The target was an anti-sigma factor antagonist from Steroidobacteraceae, possibly a single domain of the protein.

Target sequence: MEPKDYTMDLDQKLSMGELRVDGEMTIYRANEVAQTLFASVRAHAGDVKLDLSEVSEFDTAGLQLVLMARRIVEANGHRLDLVRPSQCVAEVLDLCNVALTTDPTQAAA

Starting nanobody (both chains numbered sequentially, without antibody-specific numbering): EVQLVESGGGLVQAGESLRLSCAASGSSISTYIIGWYRQPPGKQREGVAAIFKDGGTVYAESVKGRFAISKANAKNTVYLQMNSLRPEDTAVYYCKVFNQYSSYWGQGTQVTVSS

In silico complex, binder last:
Amino acid sequence: MEPKDYTMDLDQKLSMGELRVDGEMTIYRANEVAQTLFASVRAHAGDVKLDLSEVSEFDTAGLQLVLMARRIVEANGHRLDLVRPSQCVAEVLDLCNVALTTDPTQAAA
Amino acid sequence: EVQLVESGGGLVQAGESLRLSCAASGSSISTYIIGWYRQPPGKQREGVAAIFKDGGTVYAESVKGRFAISKANAKNTVYLQMNSLRPEDTAVYYCKVFNQYSSYWGQGTQVTVSS
Repeated sequence: MEPKDYTMDLDQKLSMGELRVDGEMTIYRANEVAQTLFASVRAHAGDVKLDLSEVSEFDTAGLQLVLMARRIVEANGHRLDLVRPSQCVAEVLDLCNVALTTDPTQAAA
Repeated sequence: EVQLVESGGGLVQAGESLRLSCAASGSSISTYIIGWYRQPPGKQREGVAAIFKDGGTVYAESVKGRFAISKANAKNTVYLQMNSLRPEDTAVYYCKVFNQYSSYWGQGTQVTVSS
């Protein structure tokens, strides 16, 4: 069928706050990713789901990008959830005690 | 593939220092992200410090300014310098190495800080 309906689905996804970052989240791409990611979360007026399933490398710059995006969303009174982290992302988040959600009862790990 | 052996734990009094070592064998640690975790009695394991391939470091807020992670690639060894120890730092300390493909844990070393 025609892809015109996907344009309306994209608007629904943006209104639902679903974002994805692909590839490296590293010092080498930090400025590029920051410009896109922060603009998107600043423009959204609600909770955000950040999909990290296609992130292939993740360093301290990548971590800082995620944490800053979360601060931006939380400053607007909303929650940024990290969804489907790739293995390298998941391992860094676990090491750094960064919750996938801001659920205060995250006891099981 | 990688075996990790922690050492340097023990019983110390509050305010004292310890240096933990994590000796790796099997493969070079130079391509891994390296972290120290700890598990306090009756609590979940938590991250303490990490050193990334590019030399960047991250610390848990509770240890920032008191602990320092470092590595010696030539010795295939990671260190955790723990200063100004407090009773709440009592835990089994584990090192872990990981990259995009694999992760390996040490067996842990006990650190006990008495008041």

All structures and binding effects here were computed, and only experiments could confirm them.

K53R, in the nanobody's CDR2, left computed binding about level with the starting design. The lysine had no consistent contact with the target, and the arginine mutant could not be docked with confidence. Exchanging one long, positive side chain for another apparently offered little here, so the starting design remained the parent sequence.

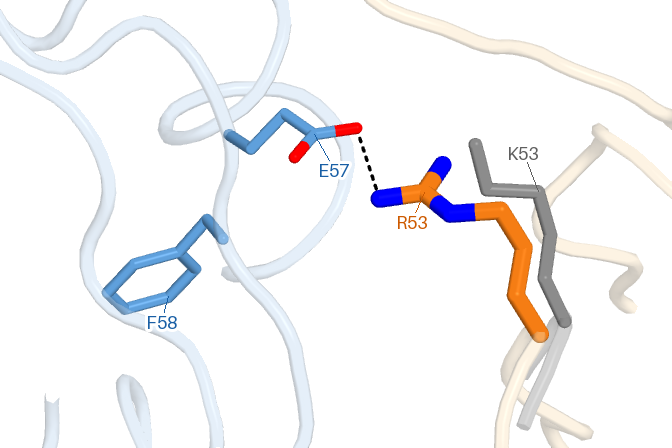
K53R near target E57 and F58, with the old side chain in gray, the new one in orange and target residues in blue. Here and below, any dashes link polar atoms that lie close in one sampled model; only those that persist from model to model count as bonds in the text.

A50F, also in CDR2, was predicted to diminish binding and was not kept. The small alanine had rested against target L95. A phenyl ring offers more nonpolar surface but needs more room, and this mutant gave no reliable complex to show how the ring might fit.

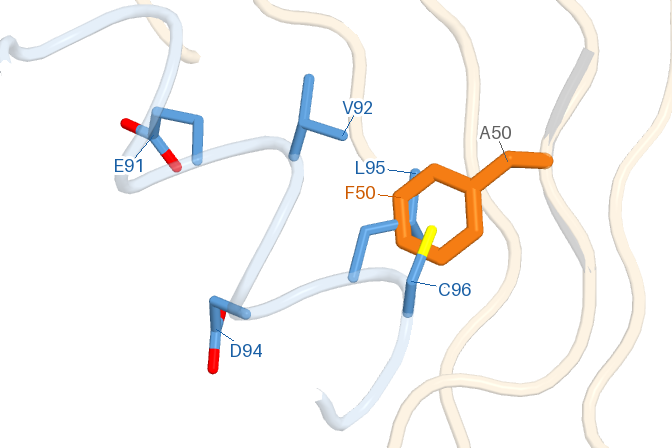
A50F overlaid on the earlier design's pose, with target E91, V92, D94, L95 and C96.

A50F/Q100H scored above the parent sequence and replaced it. Nanobody F50 now lay across target E91, V92 and L95. In CDR3, Q100 had only grazed the target, whereas H100 packed against target S56 and hydrogen-bonded to the backbone of target V55. Framework Y37 gained a hydrogen bond to target E91, while Y37 and F98 stopped packing on target L95 and the G47 backbone lost its bond to target N97. Since A50F alone had been disfavored, the histidine may have anchored a pose with room for the ring.

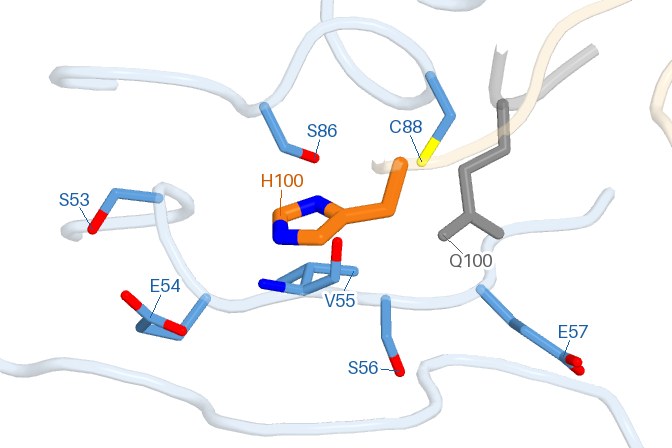
Q100H beside target S53 through E57, S86 and C88.

With D54K/S103T, computed binding went down, and the parent sequence stayed. CDR2 residue D54 had sat near the like charge of target D59, so a lysine might have been expected to help, and CDR3 residue S103 had merely brushed target Q87. No dependable pose emerged, leaving the drop unexplained and attributable to either swap.

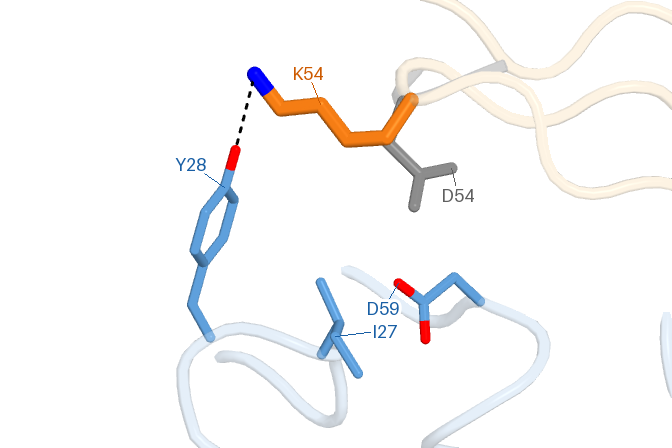
D54K with target I27, Y28 and D59.

F52V/Y59R was strongly disfavored by the calculation and was dropped. In CDR2, F52 had packed against target F58, D59, T60 and V92, while Y59 made only glancing contact with target L95. The mutant's placement was uncertain. Valine probably could not fill the space of so well-packed a ring, although the new arginine may have contributed.

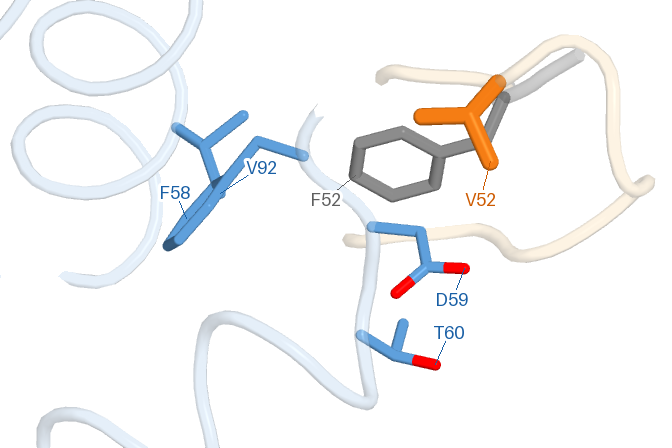
F52V overlaid on the earlier design's pose, with target F58, D59, T60 and V92.

G56D scored far below the parent sequence and was discarded. This CDR2 glycine had no lasting target contact, and the mutant had no trustworthy pose, so contacts did not explain the loss. Glycine permits turn geometries that other residues resist, and an aspartate could also have brought an unwelcome charge toward target D59.

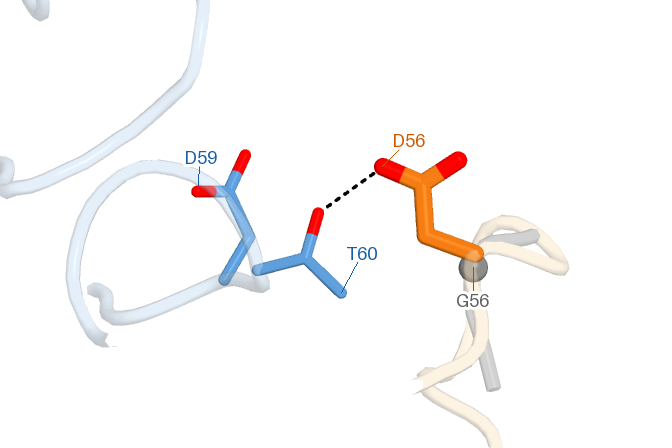
G56D with target D59 and T60.

Computed binding fell sharply for V58M/S103L, which was not carried forward. CDR2 residue V58 had packed on target L95 and C96, and nanobody S103 had hardly met target Q87. The mutant did not settle into a convincing complex. A long, flexible methionine may have suited that helix surface less well than a compact, branched side chain, but the leucine's effect could not be separated.

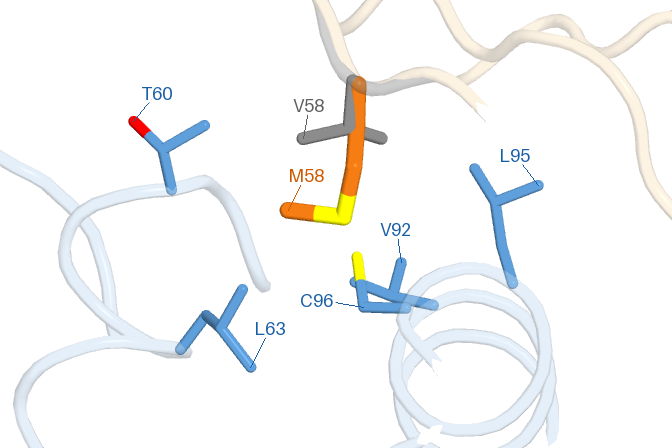
V58M overlaid on the earlier design's pose, with target T60, L63, V92, L95 and C96.

F50L/N99R was predicted to diminish binding greatly, so the parent sequence was unchanged. Nanobody F50 had covered target E91, V92 and L95, and N99 in CDR3 lightly touched target Q87 and C88. With no reliable pose, either swap remained a candidate: leucine lacks the ring's broad face, and arginine is much bulkier than asparagine.

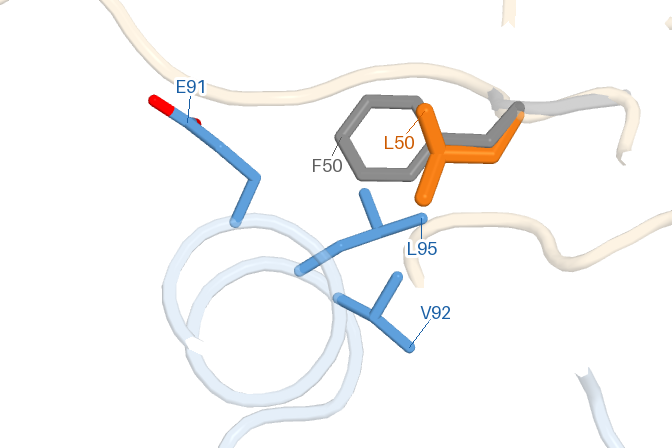
F50L overlaid on the earlier design's pose, with target E91, V92 and L95.

D54T was predicted to boost binding and became the parent sequence. Where the aspartate had faced the negative charge of target D59, the threonine hydrogen-bonded to that residue and packed against it and target I27 and Y28. The gain likely came from replacing a repulsion with a small, neutral side chain whose hydroxyl can serve the acid while its methyl group meets nonpolar neighbors.

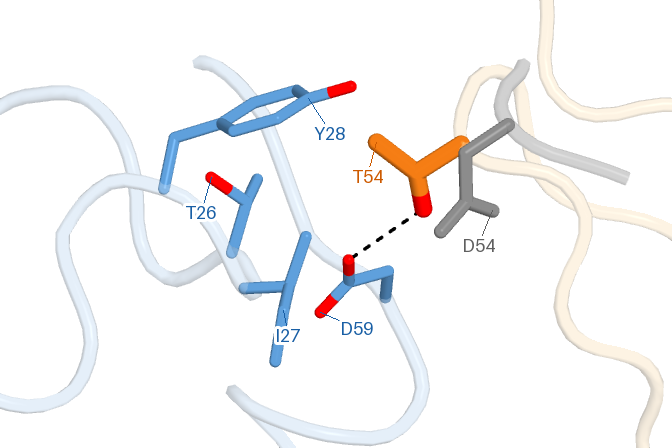
D54T with target T26, I27, Y28 and D59.

K53R, made on this new background, raised computed binding and was kept. By now nanobody K53 formed a salt bridge with target E57. The arginine retained that bridge, packed against the same glutamate and added a bridge to target E24, as its broad guanidinium group can engage two acids. The swap had made no difference earlier, which suggests it paid off only once CDR2 sat close to these residues.

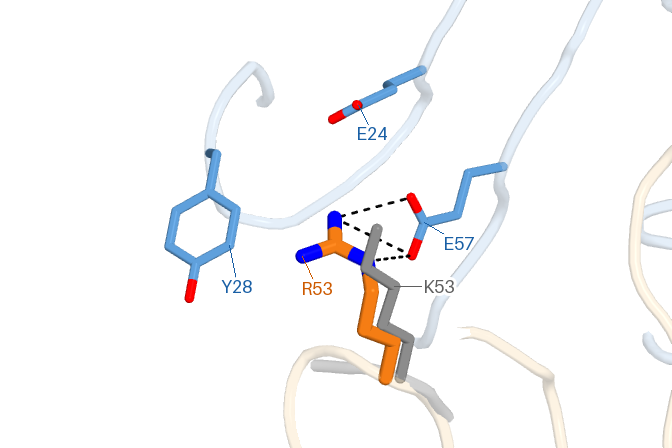
K53R with target E24, Y28 and E57.

The CDR3 swap F98E was heavily disfavored by the calculation and was set aside. The phenylalanine had packed against target Q87, C88 and E91, and the mutant could not be placed with any certainty. Glutamate presumably gave up that packing while putting a negative charge next to target E91.

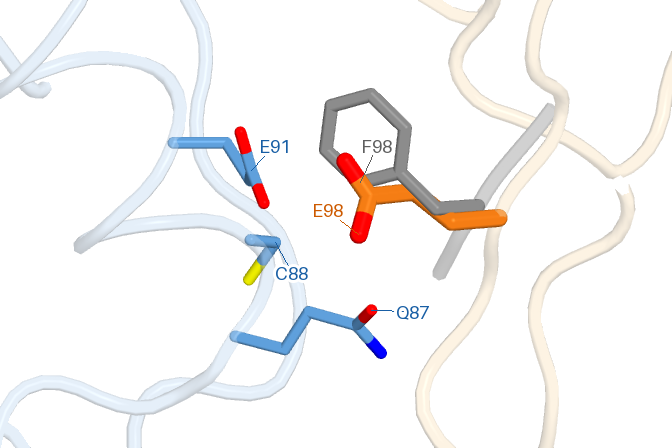
F98E overlaid on the earlier design's pose, with target Q87, C88 and E91.

V58I/S102Q was favored by the calculation and taken as the parent sequence. Nanobody I58 kept the valine's contacts with target L95 and C96 and also reached target V92. In CDR3, Q102 only skimmed target Q87, as the serine had. Isoleucine adds one carbon while keeping valine's branching, which may have filled the nonpolar patch better, though neither swap was tested alone.

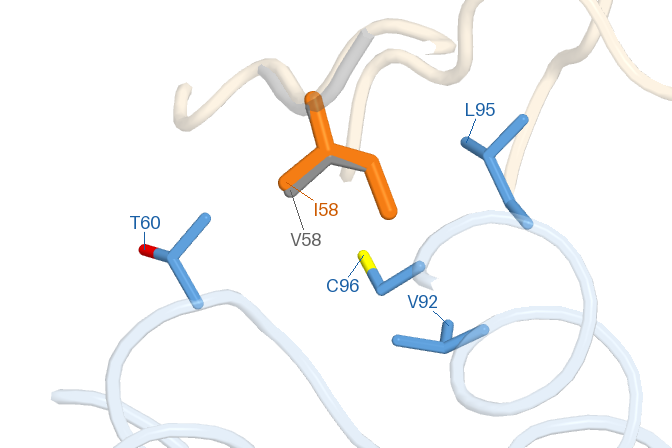
V58I with target T60, V92, L95 and C96.

T57S scored about the same as the parent sequence and was not adopted. The CDR2 threonine had made only marginal contact with target T60, and the serine made no regular contact at all. Nanobody T54 also stopped packing on target I27. The methyl group at this peripheral position seemed to matter little.

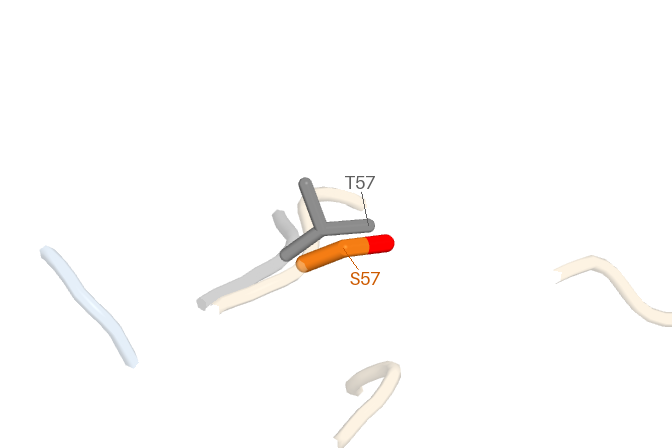
T57S, with no target residue near enough to be drawn.

Computed binding went up with Y101R, and the swap was carried forward. Both the tyrosine and the arginine at this CDR3 position only grazed target Q87. Nearby, nanobody H100 moved its hydrogen bond from the backbone of target V55 to that of target S56, and F98 stopped packing on target Q87. Direct contacts did not account for the gain; a small loop shift or added positive charge near an acidic target might have.

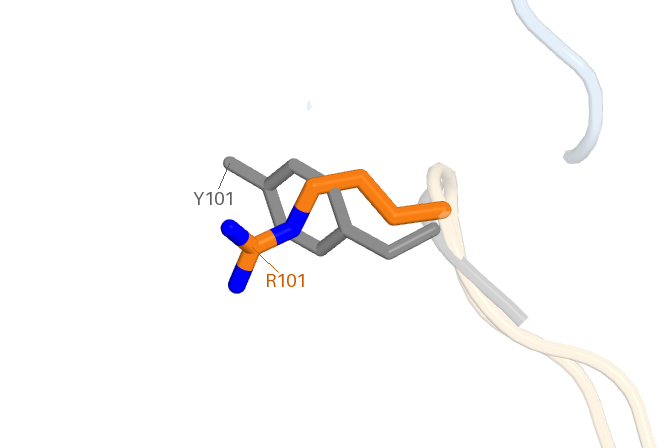
Y101R, with no target residue within drawing range.

F50E was predicted to diminish binding severely and was rejected. It removed the nanobody ring that lay on target E91, V92 and L95, and no credible pose remained. A carboxylate there would likely be repelled by the target's glutamate and poorly solvated against its valine and leucine.

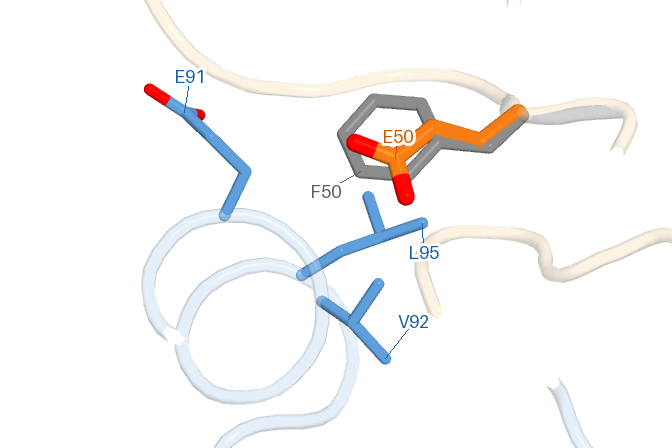
F50E overlaid on the earlier design's pose, with target E91, V92 and L95.

F50A/I58V, which restored two starting residues, scored far below the parent sequence and was not kept. Nanobody A50 scarcely reached target L95 and lost the ring's contacts with target E91 and V92, while V58 held target L95 and C96 but no longer met V92. The backbones of nanobody N99 and Q102 also lost their hydrogen bonds to target Q87. Shrinking both side chains probably left the helix underpacked and loosened CDR3, though the share of each swap was unknown.

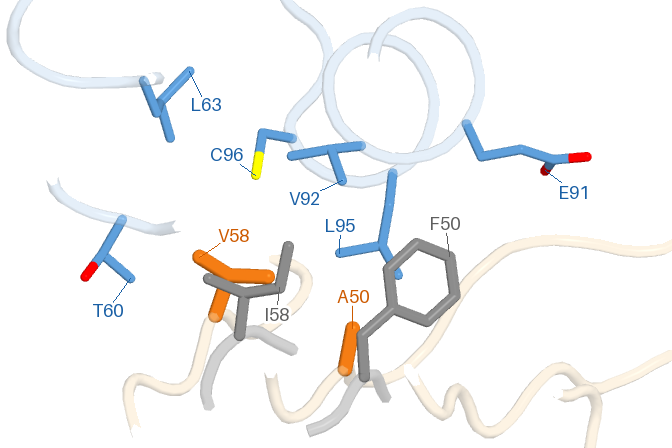
F50A/I58V with target T60, L63, E91, V92, L95 and C96.

For R53L/N99Y, computed binding went down steeply, and the parent sequence stood. Nanobody R53 had bridged target E24 and E57, and the N99 backbone had hydrogen-bonded to target Q87. The mutant's pose was unreliable. Leucine cannot form salt bridges, and tyrosine may have disturbed CDR3, so either swap or both could have been responsible.

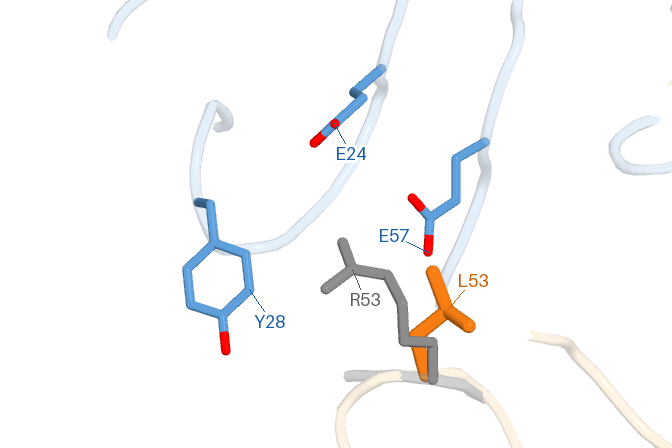
R53L overlaid on the earlier design's pose, with target E24, Y28 and E57.

T54K/S103Q was markedly disfavored by the calculation and was left behind. Nanobody K54 still packed on target Y28 but lost the threonine's contact with target I27 and its hydrogen bond to target D59, forming no salt bridge in return. Nanobody Q103 packed on target Q87, which the serine had only brushed, while F52 lost contact with target T60. Lysine may be too long for this spot, but both mutants containing it also changed position 103, so the cause stayed open.

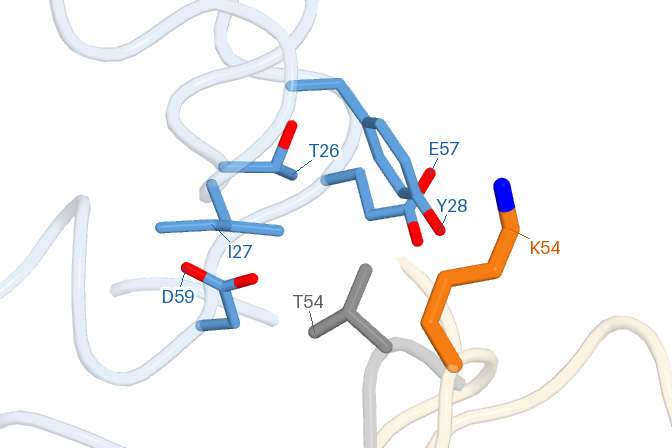
T54K with target T26, I27, Y28, E57 and D59.

N99F scored far below the parent sequence and was not retained. The asparagine's backbone had hydrogen-bonded to target Q87, whereas the phenylalanine only glanced off target S56. Nanobody H100 and Q102 lost their hydrogen bonds to target S56 and Q87, respectively, and a new one from S103 to target Q87 evidently did not compensate. Because a side-chain swap undid backbone bonds, N99 probably helped shape CDR3, which would also fit the poor results of the mutants carrying arginine or tyrosine there.

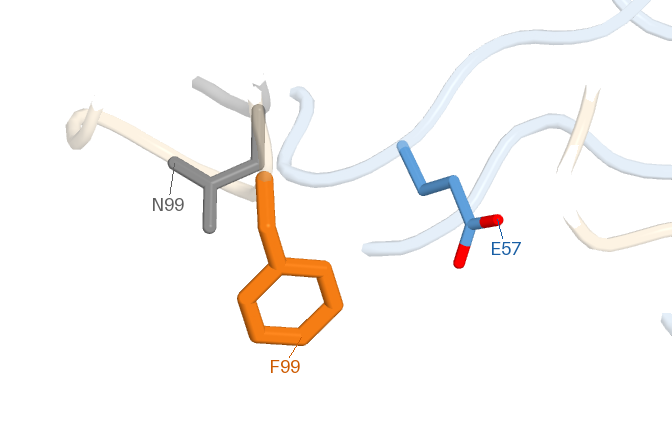
N99F with target E57.

The best design overall was the Y101R mutant, which carried A50F/K53R/D54T/V58I/Q100H/Y101R/S102Q. It scored far above the starting nanobody, and its interface was modelled with confidence.

Final sequence: EVQLVESGGGLVQAGESLRLSCAASGSSISTYIIGWYRQPPGKQREGVAFIFRTGGTIYAESVKGRFAISKANAKNTVYLQMNSLRPEDTAVYYCKVFNHRQSYWGQGTQVTVSS

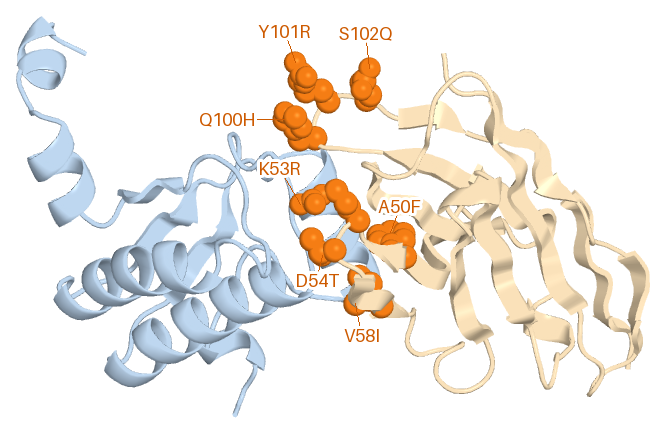
The whole final complex, with the target in pale blue, the nanobody in pale orange and side chains that differ from the start as orange spheres.

For this target, the predictions favored close nonpolar packing on the helix carrying C88, E91, V92, L95 and C96. On the nanobody, that meant aromatic rings at 50 and 98, branched side chains in I33 and I58, and F52 spanning from target V92 to target F58, D59 and T60. The ring at 50 was favored only once H100 was present. Nanobody Y37 and K96 supplied a hydrogen bond and a salt bridge to target E91.

At the target's acidic loops, the calculation preferred arginine at nanobody position 53, pairing with target E24 and E57, and a small, neutral hydrogen-bond donor at 54, fitting among target I27, Y28 and D59. In CDR3 it favored histidine at 100 against target S56, and asparagine at 99 in a loop whose backbone bonded to target Q87. Arginine at 101 was also favored, for no clear structural reason.

The predictions argued against acidic side chains at nanobody positions 50, 54, 56 and 98, and against a bulky residue at 99. With less certainty, because these came in paired swaps, they also argued against smaller side chains at 50 or 52, leucine at 53, lysine at 54, methionine at 58 and replacing S103.